# Editing a nanobody against phosphoribosylformylglycinamidine cyclo-ligase

The target is phosphoribosylformylglycinamidine cyclo-ligase from the Terrabacteria group, possibly a single domain of it: MSRYEEAGVNIEAGYELVNRIKEAVNSTHRQGMMTGIGSFGGMFDLGELKFRHPILISGTDGVGTKLLIAQQMNRHYTIGIDVVAMCVNDVLAQGAEPLYFLDYIATGHNDPAKMAQIVEGVATGCQQANAALVGGETAEMPDMYSEDEYDLAGTVTGVVEKDALLTSANPEAGDILVGLPSSGLHSNGFSLVRQILFKDHQIQLNDQPEILGGETVGTTLLTPTKIYVQAVLPLLKDHLKPYYRWRSPRKCSTNDW

The starting nanobody, numbered sequentially along its chain: ELQLVESGGGLVQAGGSLTVSCAASGDISSLLSMGWSRQAPGKERELVAEIWGLGSTNYADTVKGRFTISRDNAKNTLYLQMNSLKPEDTAMYYCAAIDLDSYPFKEHWGQGTQVTVSG

Every structure and outcome here reflects a model's view of the interface, and none is a laboratory measurement.

## Mutant 1: tryptophan 52 to phenylalanine

The starting nanobody is the first baseline. Its Trp52, in CDR2, rests against the target's Arg75, Tyr77, Thr78 and Gln117. Changing it to phenylalanine brings a large predicted loss. The mutant has no reliable placement on the target, perhaps because a single ring cannot cover the surface that tryptophan's fused rings span. Trp52 stays.

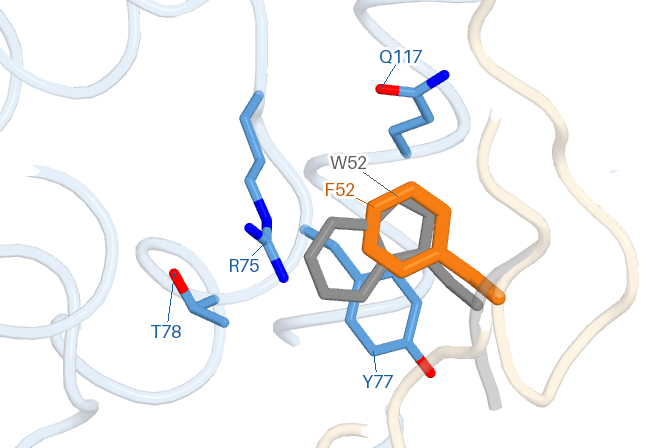
Tryptophan 52 (gray) to phenylalanine (orange), with the target's Arg75, Tyr77, Thr78 and Gln117 in blue. Each close-up shows one of several predicted models, with close polar atoms joined by dashes; the text goes by what most predictions agree on, which may be fewer bonds.

## Mutant 2: tryptophan 52 to tyrosine

The same tryptophan, lying against the target's Arg75 and Tyr77, now becomes tyrosine. Predicted affinity falls sharply, and the edit is dropped. Again no trustworthy complex emerges. Adding a hydroxyl to the smaller ring apparently cannot replace the size and shape of the indole.

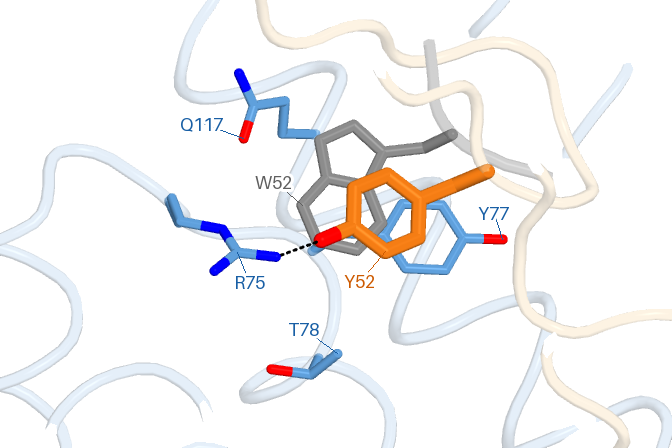
Tryptophan 52 to tyrosine, beside the target's Arg75, Tyr77, Thr78 and Gln117.

## Mutant 3: leucine 54 to valine, glutamate 107 to glutamine

In CDR2, Leu54 leans on the target's Glu120 and makes a backbone hydrogen bond to its Tyr77. In CDR3, Glu107 hydrogen-bonds to the target's Glu215 and Thr219. The calculation strongly disfavors this pair of edits, so neither is kept. The binding mode becomes uncertain. Valine's shorter, branched shape may fit poorly, but its effect cannot be separated from the glutamine's.

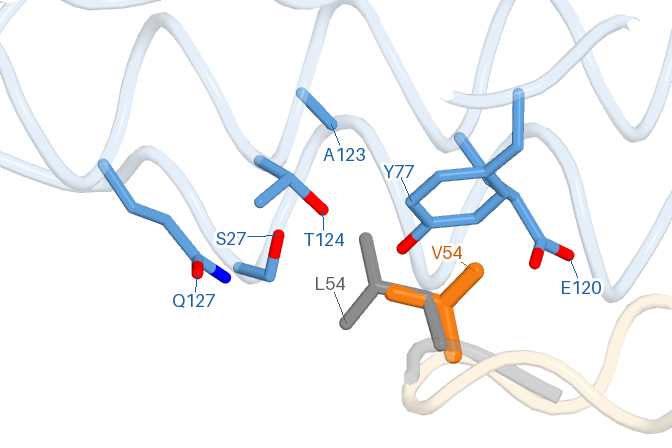
Leucine 54 to valine, overlaid on the baseline pose near the target's Tyr77, Glu120 and Ala123.

## Mutant 4: leucine 54 to alanine, leucine 100 to lysine

Here the binder gives up Leu54, next to the target's Glu120, and Leu100, a CDR3 residue touching the target's Pro224. The combination is predicted to be very harmful, and the baseline stands. There is no dependable structure to inspect. Alanine removes nonpolar surface and lysine puts charge into a nonpolar contact, so either could be responsible.

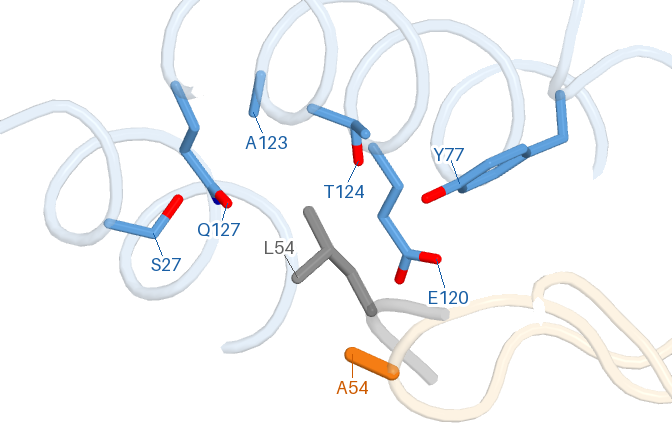
Leucine 54 to alanine, among the target's Ser27, Tyr77, Glu120 and Ala123.

## Mutant 5: glycine 55 to aspartate, isoleucine 98 to glutamine

Gly55 in CDR2 makes backbone hydrogen bonds to the target's Arg20 and Glu120, while Ile98 in CDR3 only grazes the target's Arg75 and Thr219. Together the edits are computed to be highly unfavorable, and both are discarded. The model cannot place this mutant with confidence. An aspartate near Glu120 could be repelled, though the glutamine may also contribute.

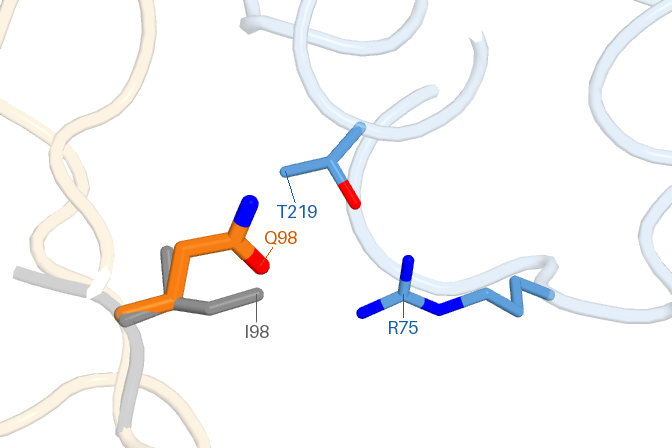
Isoleucine 98 to glutamine, overlaid on the baseline pose with the target's Arg75 and Thr219.

## Mutant 6: serine 33 to alanine

Ser33, in CDR1, has only a faint contact with the target's Arg75. Removing its hydroxyl gives a predicted loss, so serine remains.

Ala33 makes no consistent contact, and the nanobody shifts. Its Glu50 trades a salt bridge with the target's Arg75 for a hydrogen bond to Gln117. Its Trp52 leaves Arg75 and meets the target's Glu120, and its Leu54 loses the backbone bond to Tyr77. The serine may help hold these neighbors in position.

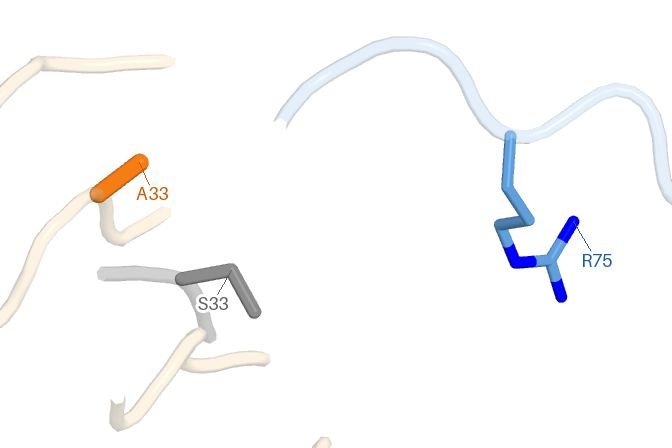
Serine 33 to alanine, near the target's Arg75.

## Mutant 7: glutamate 107 to histidine

The binder's Glu107 hydrogen-bonds to the target's Glu215 and Thr219, with its negative charge close to that of Glu215. With histidine in its place, predicted affinity rises, and this mutant becomes the baseline.

His107 only brushes Glu215. Elsewhere, the binder's Arg45 gains a backbone hydrogen bond to the target's Gln208, while its Gly55 loses the bond to Glu120. Relief of charge repulsion is a plausible reason for the gain.

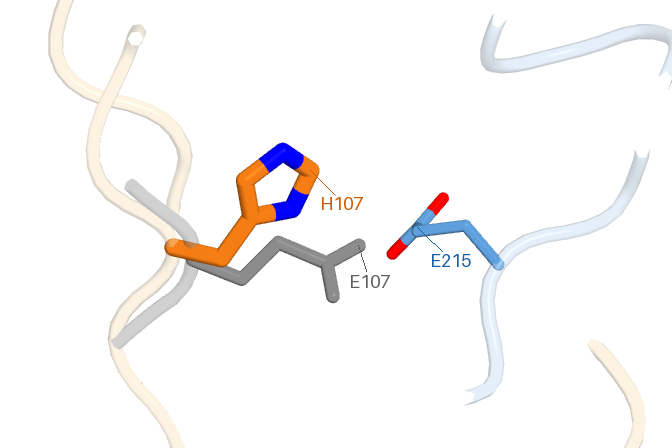
Glutamate 107 to histidine beside the target's Glu215, with the old binder overlaid on the new pose.

## Mutant 8: leucine 54 to serine

The binder's Leu54 now sits against the target's Glu120 and Ala123, keeping its backbone bond to Tyr77. Serine causes a steep predicted loss and is set aside. No convincing pose survives. Since serine offers the same backbone groups, this single edit suggests that leucine's nonpolar bulk matters.

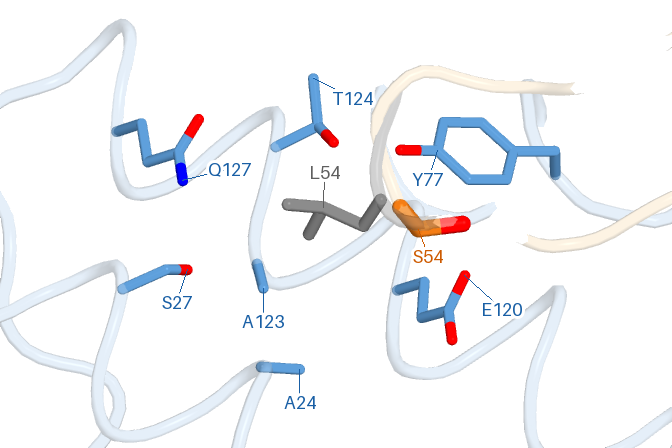
Leucine 54 to serine, overlaid on the baseline pose near the target's Tyr77, Glu120 and Ala123.

## Mutant 9: serine 56 to glutamine

Ser56, in CDR2, touches the target's Gln117 and makes both backbone and side-chain hydrogen bonds to its Glu120. Glutamine is heavily disfavored by the calculation, leaving the baseline as it is. The resulting complex is too uncertain to read. A longer side chain probably cannot reproduce serine's close-range bonding in this space.

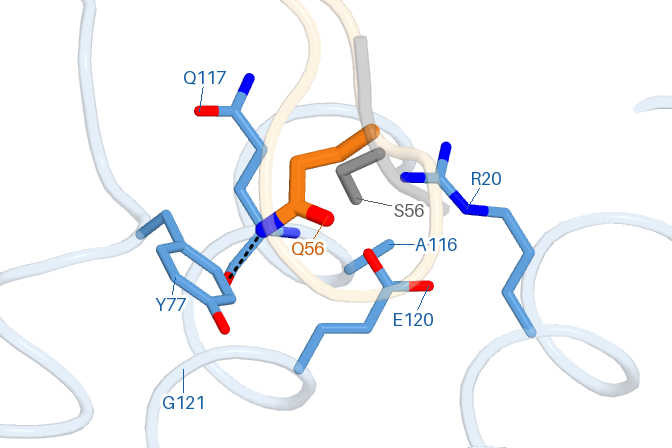
Serine 56 to glutamine, with the target's Ala116, Gln117 and Glu120.

## Mutant 10: glycine 53 to lysine, serine 56 to aspartate

Both edits fall in CDR2, where Gly53 skims the target's Tyr77 and Ser56 bonds to the target's Glu120. Predicted affinity falls a long way, and neither edit carries forward. The nanobody finds no clear placement. Aspartate could repel Glu120, or lysine could disturb the loop, and this mutant cannot tell the two apart.

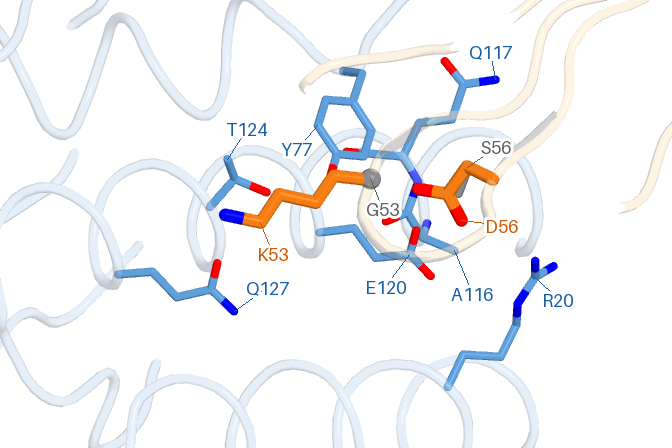
Glycine 53 to lysine and serine 56 to aspartate, overlaid on the baseline pose near the target's Tyr77, Gln117 and Glu120.

## Mutant 11: tyrosine 103 to glutamate

In the baseline, Tyr103 of CDR3 lies against the target's Pro181. Glutamate is predicted to be helpful here and joins the baseline.

Glu103 forms a salt bridge with the target's Lys226. The binder's Trp52 and Gly55 also recover their contacts with the target's Gln117 and Glu120, although its Arg45 lets go of Gln208. Pairing opposite charges may help, but the wider adjustments could matter too.

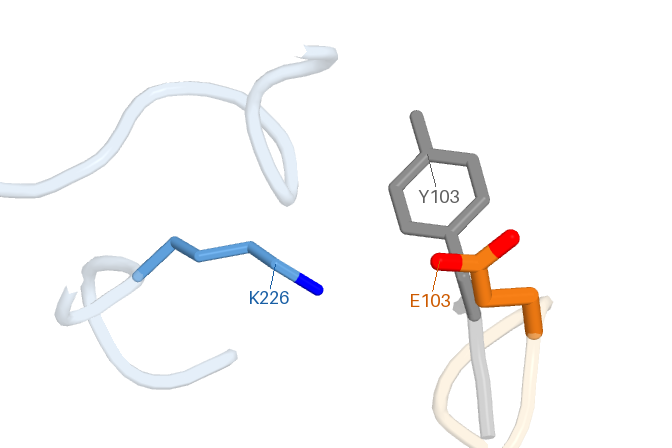
Tyrosine 103 to glutamate beside the target's Lys226, with the old binder overlaid on the new pose.

## Mutant 12: glycine 55 to lysine

The binder's Gly55 meets the target's Glu120 through a backbone hydrogen bond. Lysine is computed to be very unfavorable, so glycine stays.

Lys55 keeps that bond and adds a salt bridge to the target's Glu23. However, the binder's Leu54 loses its hold on Tyr77 and Glu120, and its Trp52 parts from Gln117. The new charge pair seems a poor trade for the arrangement that glycine allows.

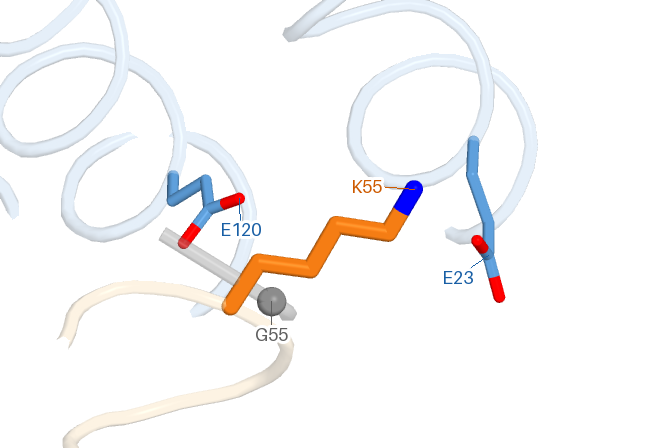
Glycine 55 to lysine, with the target's Glu23 and Glu120.

## Mutant 13: glycine 53 to leucine, phenylalanine 105 to leucine

The binder's Gly53 is in marginal contact with the target's Tyr77, and Phe105 in CDR3 covers the target's Thr219, Thr223 and Pro224. The two leucines bring a predicted gain, and both enter the baseline.

Leu105 keeps those partners, reaches the target's Leu222 and adds a backbone hydrogen bond to Thr223. Leu53 only grazes the target's Tyr77 and Thr124. Meanwhile the binder's Trp52 gains a hydrogen bond to Gln117, and its Leu100 loses contact with the target's Ile81 and Pro224. A smaller residue at 105 may let CDR3 settle closer, but neither edit is tested alone, so the gain belongs to the pair.

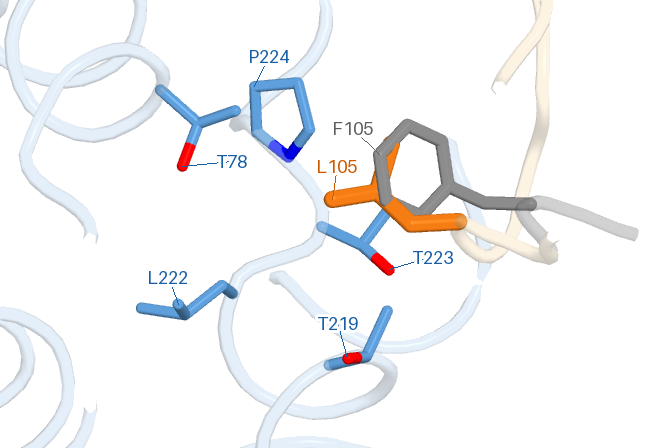
Phenylalanine 105 to leucine, among the target's Thr219, Leu222, Thr223 and Pro224.

## Mutant 14: leucine 54 to aspartate

The binder's Leu54 still rests on the target's Glu120 and bonds to its Tyr77. Aspartate is predicted to be severely harmful and is not kept. As with serine, the model offers no reliable complex. Lost nonpolar bulk could explain both results, with repulsion from Glu120 a possible extra cost here.

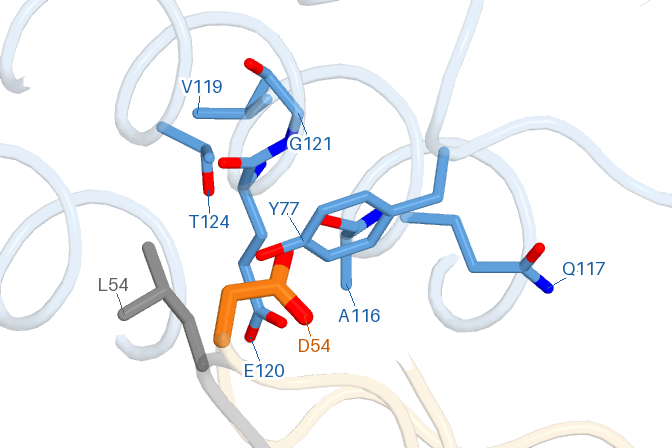
Leucine 54 to aspartate, overlaid on the baseline pose near the target's Tyr77, Gln117 and Glu120.

## Mutant 15: proline 104 to aspartate

Pro104, in CDR3, sits against the target's Thr223. Predicted affinity falls with aspartate, so the baseline holds.

Asp104 hardly reaches the target's Ser183 and Thr223. The binder's Leu32 and Leu53 gain some packing, but its Trp52 loses contact with the target's Arg75 and Gln117. Proline's rigid ring may shape CDR3 in a way that helps orient the whole nanobody.

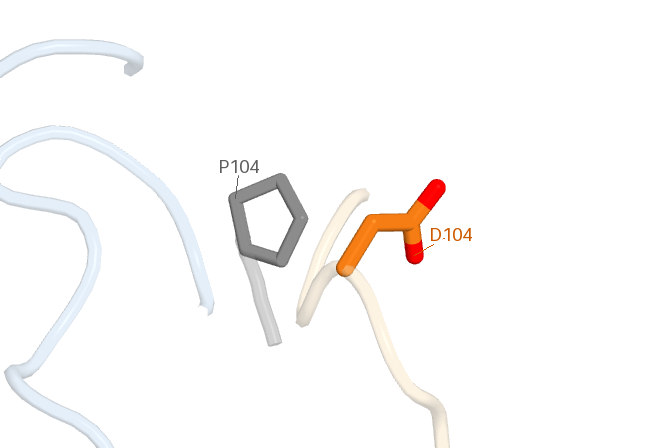
Proline 104 to aspartate, with the old binder overlaid on the new pose and no target residue near enough to draw.

## Mutant 16: glutamate 103 to tyrosine, histidine 107 to threonine

The binder's Glu103 pairs with the target's Lys226, and its His107 now hydrogen-bonds to the target's Glu215 and touches Thr219. Together the edits are predicted to be harmless but of no clear benefit, and the baseline is retained.

Tyr103 replaces the salt bridge with packing against the target's Ser183 and Lys226. Thr107 preserves the bonds to Glu215, while the binder's Leu105 slips off Leu222. Each edit may be tolerated, or their effects may cancel.

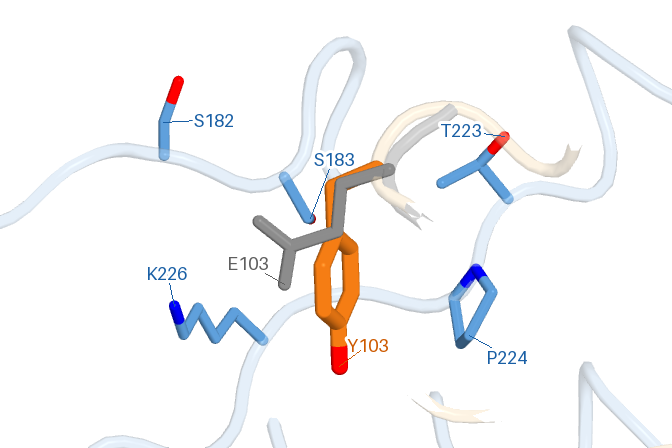
Glutamate 103 to tyrosine, near the target's Ser183, Pro224 and Lys226.

## What the predictions favor

The best design combines glycine 53 to leucine, tyrosine 103 to glutamate, phenylalanine 105 to leucine and glutamate 107 to histidine. It shows a large predicted gain over the start, and its interface is modelled with confidence.

Its sequence: ELQLVESGGGLVQAGGSLTVSCAASGDISSLLSMGWSRQAPGKERELVAEIWLLGSTNYADTVKGRFTISRDNAKNTLYLQMNSLKPEDTAMYYCAAIDLDSEPLKHHWGQGTQVTVSG

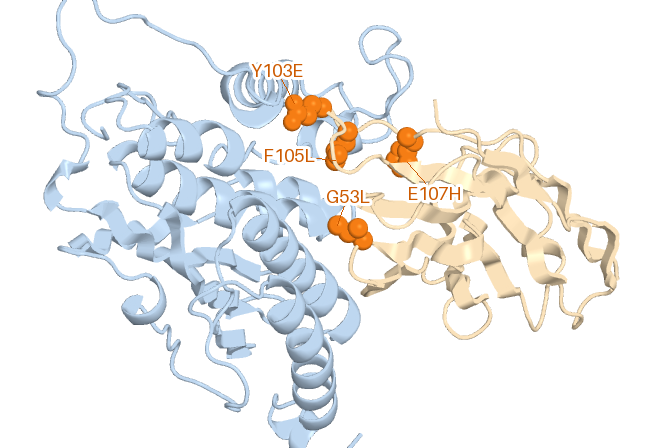
The final complex, with the target in pale blue, the binder in pale orange and side chains that differ from the start as orange spheres.

Around the target's Arg75, Tyr77, Gln117 and Glu120, the predictions favor a closely fitted CDR2. That means a broad indole at binder position 52, leucine's nonpolar bulk at 54, glycine at 55 and a small hydrogen-bonding serine at 56. The binder's Glu50 and Asn58 add polar contacts to the target's Arg75 and Asn74, though neither is varied.

In CDR3, the best design sets leucine at 105 against the target's Thr219 to Pro224 stretch, an edit favored in company with Leu53. The calculation prefers an uncharged hydrogen-bonding residue at 107, facing the target's Glu215. Glutamate at 103 suits the target's Lys226, although tyrosine does about as well when paired with Thr107.

The predictions argue against smaller rings at binder position 52, small polar or acidic residues at 54, longer side chains at 55 or 56, and negative charge at 107. They also favor keeping the binder's Ser33 and Pro104, whose modest contacts seem to understate their part in positioning the loops.